Engineer: The target is a bacterial ABM domain-containing protein.

Target sequence: MAVKILIKRKFKHGNIQAASRFVINNRSGAMQQPGYISSETLRSIDDKDKILVVSMWENMEAWEAWKNSEIRKANVAELNDYLIGEAEYERYSLGLPLE

Starting minibinder: MSEELIRRIVRVVKTSESEDEMLERVAELLKRTLSAKEYEEVRLSVYQTVQANWEKYGGPNVPEEELRRALQ

A model of the two together, with the target as the first chain:
């Protein structure tokens, strides 16, 4: 069953532009992974330093494999230098349960 | 990609209730229909094509011929 992964990041003031290449590289790496379907990078209207990434994967196993990969860990470590606090993760399945 | 598969993809797009449902159903269709090698070779291009057309035309209102040509 497909899943959506939401990743919320708050950047240090003015740092989004400097961090943008790591965000782009992380998306590009994800696109090469088995089970990747799609993703969007969204910027908060209310807080210009917040970015939301919404990604879609064939299943949780595909997401976990990418999340735990050495490639992703390295990109996240570099990206972390630009953040306030830690990234927040939320995981969703599609739709509402029907009977 | 075969003409029959293209027609099935178009049908999935035209009958889906959301972009997410459409993408999940397209992924399942490709995985069941194509060899593992063919699936990995085409899936991202197909996802990007159906997603772009879904967004451009506001959902299932995608013109069938335009989508069919984009998938060829």
């Amino acid at each position: 069953m497909a899943v959506k992964i939401l990743i919320k990041r708050k950047f240090k003031h003015g740092n989004i532009q400097a961090a943008s290449r790591f965000v782009i590289n992380n998306r590009s790496g994800a696109m090469q992974q088995p089970g990747y379907i799609s993703s969007e990078t969204l910027r908060s209207i209310d807080d210009k330093d917040k970015i939301l990434v919404v990604s879609m994967w064939e299943n949780m196993e595909a997401w976990e494999a990418w999340k735990n990969s050495e490639i992703r860990k390295a990109n996240v470590a570099e990206l972390n230098d630009y953040l306030i606090g830690e990234a927040e993760y939320e995981r969703y399945s599609l739709g509402l349960p029907l009977e | 990609m075969s003409e029959e598969l293209i027609r099935r993809i178009v049908r999935v797009v035209k009958t889906s209730e959301s972009e997410d449902e459409m993408l999940e159903r397209v992924a399942e269709l490709l995985k069941r229909t194509l060899s593992a090698k063919e699936y990995e070779e085409v899936r991202l291009s197909v996802y990007q094509t159906v997603q772009a057309n879904w967004e451009k035309y506001g959902g299932p209102n995608v013109p069938e011929e335009e989508l069919r040509r984009a998938l060829q």

All structures and binding effects here are computed estimates, untested by experiment.

In the binder, Asp20 packs against target Lys4 and Leu94 and forms a salt bridge with that lysine. Tyr39 hydrogen-bonds to target Glu58, and Arg43 to the backbone of target Gln33 and Tyr36. Would you expect Asp20Tyr/Tyr39Thr/Arg43Tyr to destabilise the complex?

Analyst: Yes, it is likely severely destabilised, with no reliable binding pose. Giving up several polar anchors together may be the cause. The starting design remains the template, our best so far.

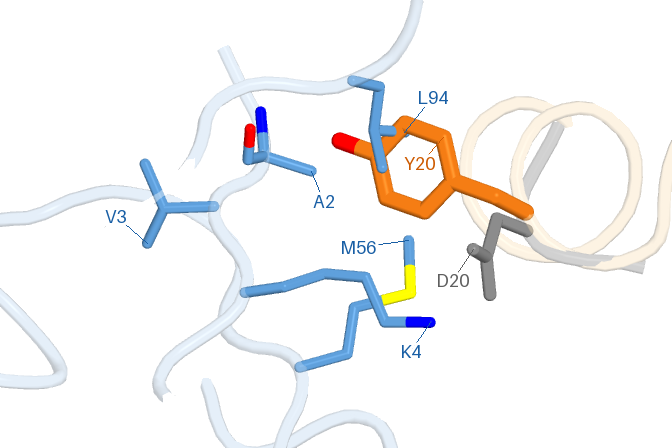
Asp20Tyr overlaid on the template pose near target Lys4 and Leu94, with the old side chain gray, the new one orange and target residues blue. These views use one predicted model apiece and draw its polar contacts as dashes; only those that persist from model to model count as bonds in the text.

Engineer: Binder Leu23 packs against target Ile37 and Met56, and binder Tyr47 against the same isoleucine. Is Leu23Thr/Tyr39Leu/Tyr47Arg worse at binding than the template?

Analyst: Yes, far worse by prediction, and its placement is uncertain. Threonine and arginine are probably poor partners for that hydrophobic patch, though Tyr39 changes too.

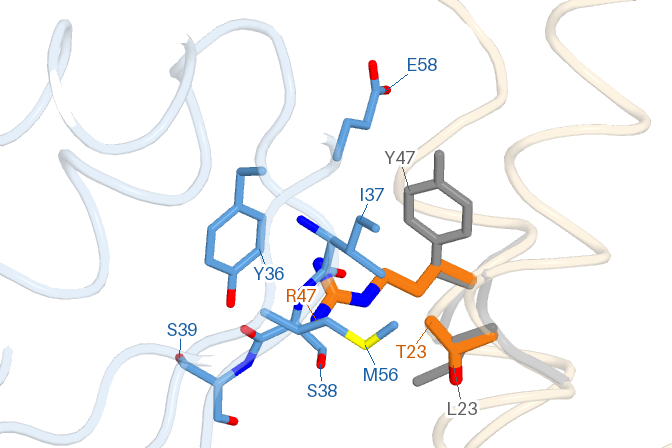
Leu23Thr and Tyr47Arg overlaid on the template pose near target Ile37 and Met56.

Engineer: Binder Ala27 grazes target Ile37, Lys31 forms a salt bridge with target Glu58, and Glu55 sits near the like-charged target Glu40. Is Ala27Val/Lys31Val/Glu55Lys a stronger or weaker binder?

Analyst: Neither; it is predicted to be about on par, so the template stays. Val27 packs against target Ile37 and Glu58, and Lys55 pairs with target Glu40, but Val31 loses the salt bridge. Gains and losses may cancel.

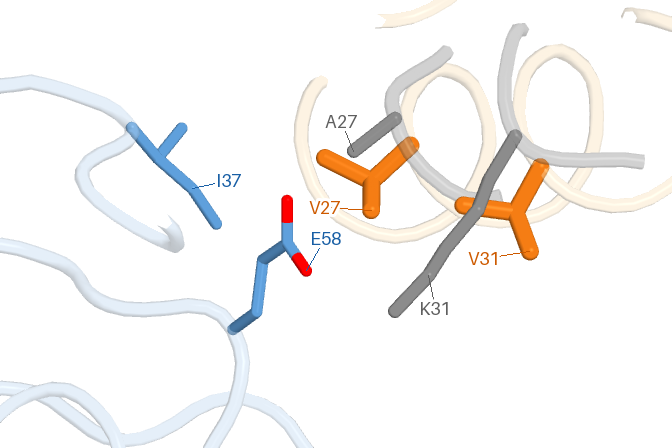
Ala27Val and Lys31Val beside target Ile37 and Glu58.

Engineer: Asp20Asn/Leu23Val/Arg43Asn alters the binder's partners for target Lys4, the Ile37 patch and the Gln33 and Tyr36 backbone. Does it gain or lose affinity?

Analyst: It loses predicted affinity and has no dependable pose. Asparagine cannot form a salt bridge at 20, and the shorter side chains at 23 and 43 may not reach their partners.

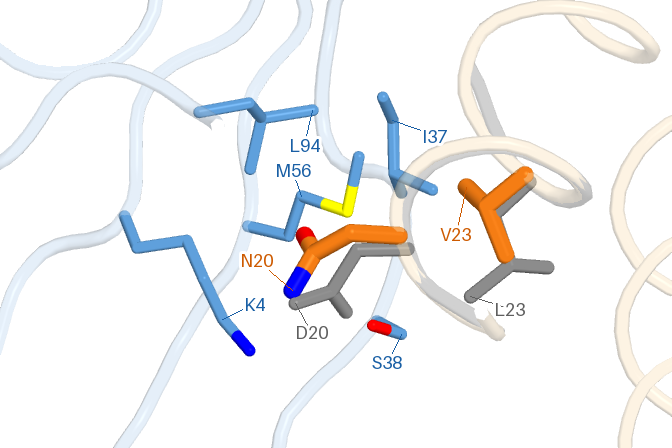
Asp20Asn and Leu23Val overlaid on the template pose near target Lys4, Ile37 and Met56.

Engineer: Binder Arg11 and Thr33 have no lasting target contact, and Ala27 only brushes target Ile37. Tell me what Arg11Glu/Ala27Val/Thr33Ser does to affinity.

Analyst: It raises the predicted affinity, and this mutant becomes the template. Val27 again packs against target Ile37 and Glu58, now with Lys31 retained, while Glu11 and Ser33 stay off the target. Valine plausibly fills space that alanine leaves, but its contribution isn't isolated.

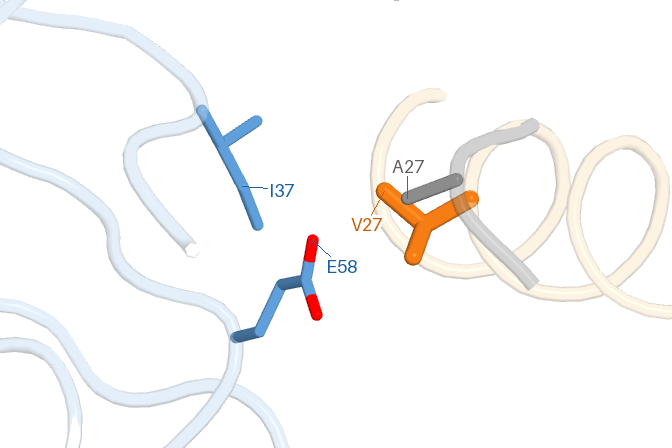
Ala27Val beside target Ile37 and Glu58.

Engineer: Binder Asp20 contacts target Lys4 and Leu94. Glu24 hydrogen-bonds to the backbone of target Ala2 and packs against Ala2 and Leu94, while Gln51 skims target Ser38. Is it correct that Asp20Glu/Glu24Leu/Gln51Ala outperforms the template?

Analyst: No, it is predicted to underperform. Glu20 keeps the salt bridge but loses target Leu94, and Ala51 makes no lasting contact. Leu24 trades the hydrogen bond for added packing against target Met56, and binder Leu44 gains target Met31. These mixed changes don't single out a cause.

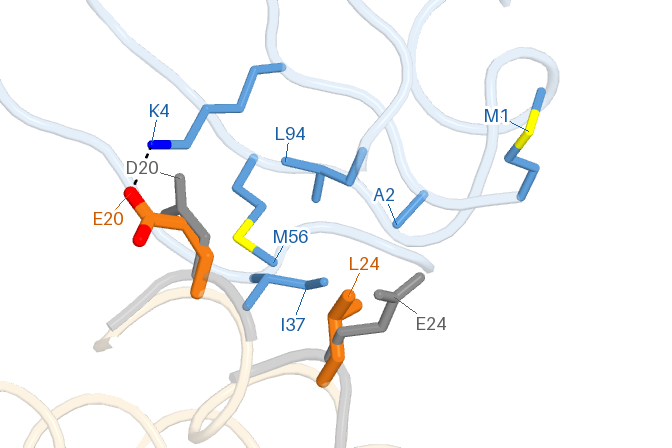
Glu24Leu and Asp20Glu near target Ala2, Lys4, Met56 and Leu94.

Engineer: Binder Asp20 pairs with target Lys4, Tyr39 bonds to target Glu58, and Glu55 lies near target Glu40. Would you expect Asp20Tyr/Tyr39Lys/Glu55Phe to destabilise the complex?

Analyst: Yes, likely by a lot, and no clear pose emerges. Both mutants with Tyr20 fare badly, perhaps because a bulky neutral ring cannot replace the charge pair, but both also change Tyr39.

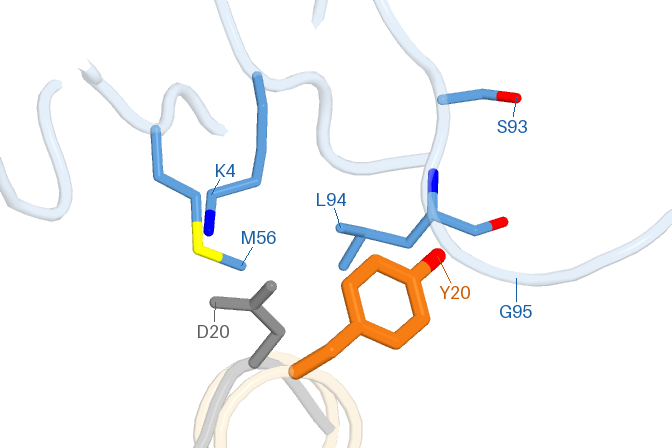
Asp20Tyr overlaid on the template pose near target Lys4, Met56 and Leu94.

Engineer: Binder Leu44 rests against target Tyr36, and Gln51 lightly touches target Ser38. Is Leu44Tyr/Gln51Gly worse at binding?

Analyst: Yes, much worse in the prediction, with no trustworthy pose. Tyrosine may crowd the contact, and glycine may loosen the binder's third helix.

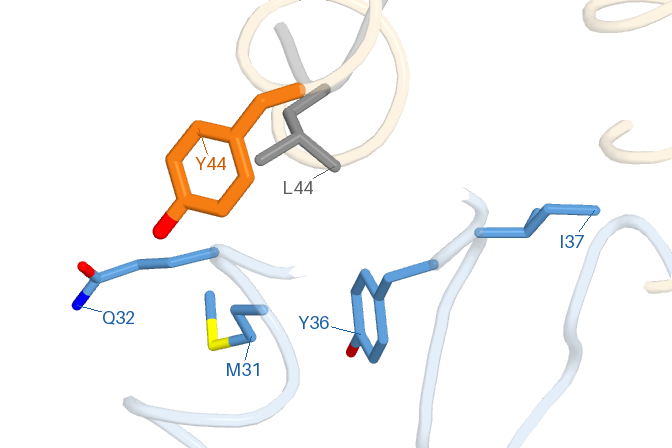
Leu44Tyr near target Met31 and Tyr36.

Engineer: Binder Val27 packs against target Ile37 and Glu58, Tyr39 bonds to that glutamate, and Gln51 grazes target Ser38. Is Val27Leu/Tyr39His/Gln51Met stronger or weaker?

Analyst: It is expected to be far weaker, and its pose is unresolved. Leucine may overfill the space at 27, though the other replacements could matter as much.

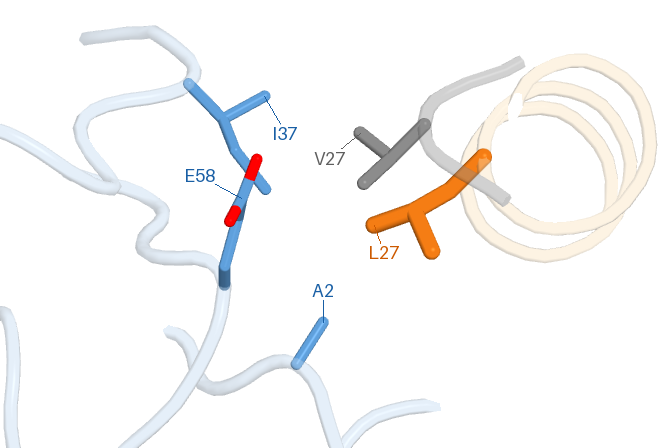
Val27Leu near target Ala2, Ile37 and Glu58.

Engineer: Binder Leu23 covers target Ile37 and Met56, Glu24 meets target Ala2 and Leu94, and Leu44 meets target Tyr36. Does Leu23Gln/Glu24Thr/Leu44Val gain or lose affinity?

Analyst: It loses a great deal of computed affinity and has no convincing pose. A polar amide at 23 and shorter side chains at 24 and 44 probably weaken the hydrophobic packing.

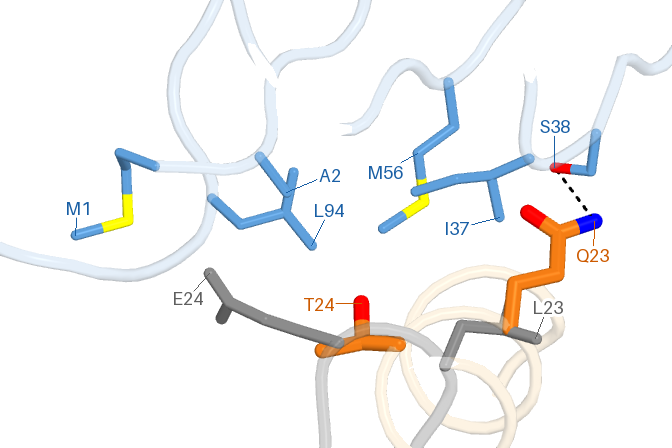
Leu23Gln and Glu24Thr near target Ala2, Ile37, Met56 and Leu94.

Engineer: Binder Arg43 bonds to the backbone of target Gln33 and Tyr36, and Glu55 neighbours target Glu40. What does Arg43Phe/Glu55Pro do to affinity?

Analyst: It sharply lowers predicted affinity, leaving the placement uncertain. Phenylalanine's side chain cannot donate hydrogen bonds, and proline may distort the third helix.

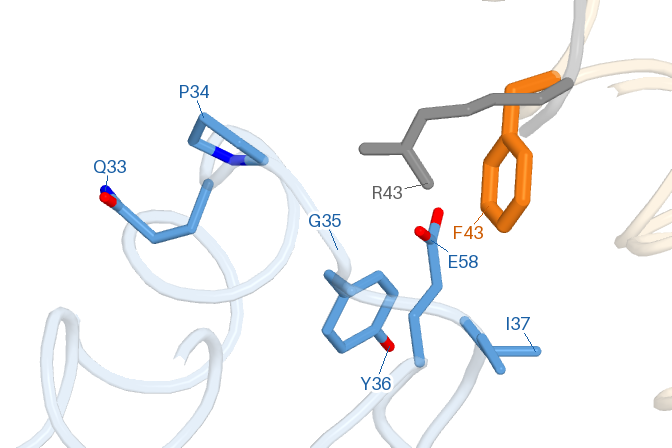
Arg43Phe overlaid on the template pose near target Gln33 through Ile37.

Engineer: Binder Leu23 sits against target Ile37 and Met56, Lys31 pairs with target Glu58, and Glu55 is near target Glu40. Is it correct that Leu23Tyr/Lys31Ser/Glu55Gln outperforms the template?

Analyst: No, it is predicted to fall far short, without a reliable pose. An earlier mutant changes both 31 and 55 and holds level, so I suspect tyrosine is too large at 23.

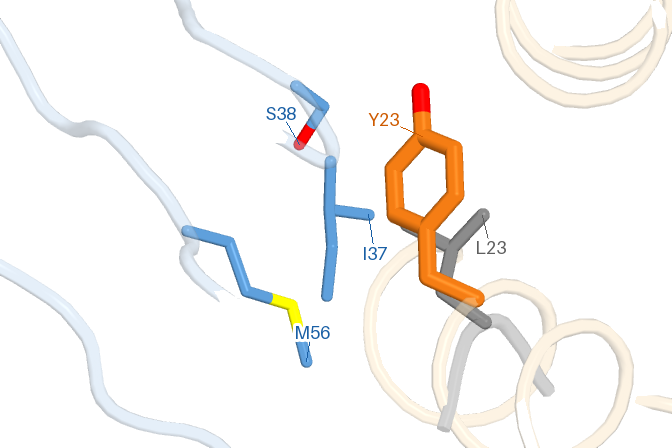
Leu23Tyr near target Ile37, Ser38 and Met56.

Engineer: Binder Leu23 and Tyr47 both touch target Ile37, while Arg43 holds the nearby target backbone. Would you expect Leu23Val/Arg43Lys/Tyr47Ile to destabilise the complex?

Analyst: Yes, strong destabilisation is likely, and the pose is unsettled. Retaining charge and hydrophobicity seems insufficient. Lysine lacks arginine's branched array of hydrogen-bond donors, and the smaller side chains may leave gaps.

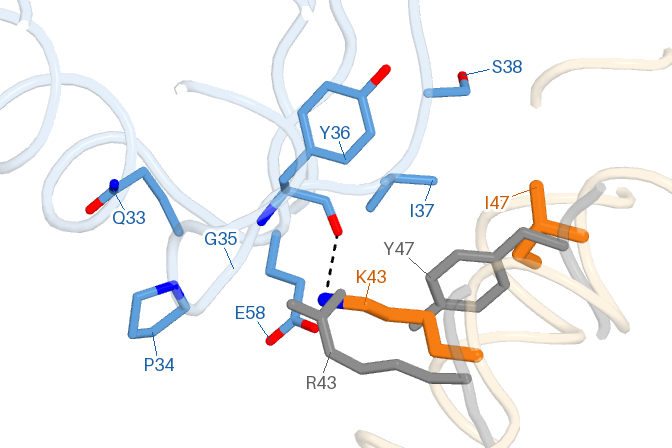
Arg43Lys and Tyr47Ile near target Gln33, Tyr36 and Ile37.

Engineer: Binder Glu24 bonds to the backbone of target Ala2 and touches target Leu94, and Leu44 leans on target Tyr36. Is Glu24Leu/Leu44Ile worse at binding?

Analyst: No, it is predicted to be better and becomes the template. Leu24 packs against target Ala2, Met56 and Leu94, and Ile44 keeps target Tyr36. Binder Asp20 stops packing against target Lys4 but retains the salt bridge. Wider hydrophobic contact may outweigh the lost hydrogen bond, although Leu24 also appears in a weaker mutant, so its partners seem to matter.

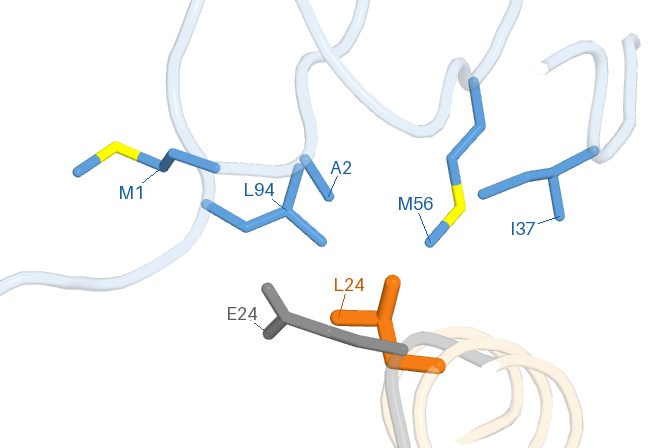
Glu24Leu near target Ala2, Met56 and Leu94.

Engineer: Binder Gln48 just reaches target Met31, and Gln51 just reaches target Ser38. Is Gln48Met/Gln51Leu stronger or weaker?

Analyst: Weaker, by prediction. Met48 packs against target Met31, while Leu51 still only grazes target Ser38. The contacts don't explain the loss.

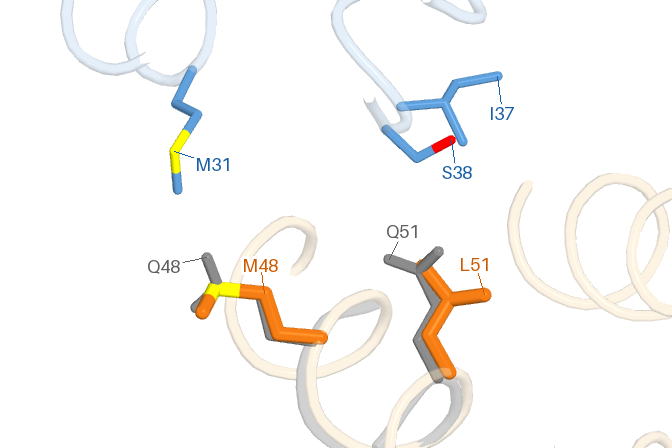
Gln48Met and Gln51Leu near target Met31, Ile37 and Ser38.

Engineer: Binder Tyr39 hydrogen-bonds to target Glu58, Gln48 brushes target Met31, and Pro60 lies in a loop with no lasting target contact. Does Tyr39Phe/Gln48Met/Pro60Lys gain or lose affinity?

Analyst: It gains predicted affinity and becomes the template. Phe39 loses the hydrogen bond and hardly meets target Glu58, Met48 only skims target Met31, and Lys60 stays off the target. These contacts don't account for the gain, but the tyrosine hydroxyl appears dispensable.

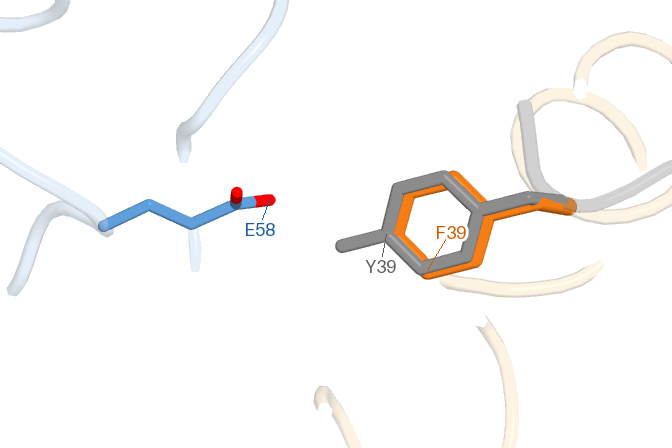
Tyr39Phe beside target Glu58.

Engineer: Which design is best overall, and what does this target want?

Analyst: That mutant is best, with a confidently modelled interface and far better predicted binding than the start. It carries Arg11Glu/Glu24Leu/Ala27Val/Thr33Ser/Tyr39Phe/Leu44Ile/Gln48Met/Pro60Lys.

Final sequence: MSEELIRRIVEVVKTSESEDEMLLRVVELLKRSLSAKEFEEVRISVYMTVQANWEKYGGKNVPEEELRRALQ

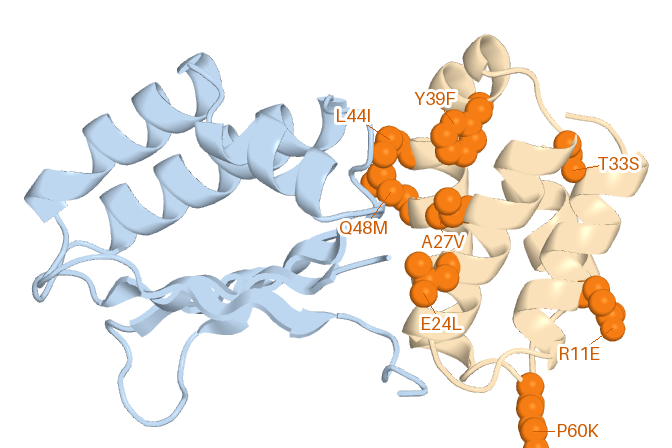
The final complex, with the target pale blue, the binder pale orange and side chains that differ from the start as orange spheres.

Analyst: The predictions favor a closely fitted hydrophobic centre. Binder Leu23, Leu24 and Val27 cover target Ala2, Ile37, Met56 and Leu94 between them, with Tyr47 also on target Ile37 and Ile44 on target Tyr36.

Around it, they favor binder Asp20 paired with target Lys4, Lys31 paired with target Glu58, and Arg43 bonded to the backbone of target Gln33 and Tyr36. An aromatic ring at binder position 39 suffices without a hydroxyl.

They disfavor replacing binder Asp20, Leu23, Arg43 or Tyr47, even with similar residues, as well as extra bulk at 27 or 44 and glycine or proline in the third helix. Since every mutant combines replacements, these preferences remain inferences.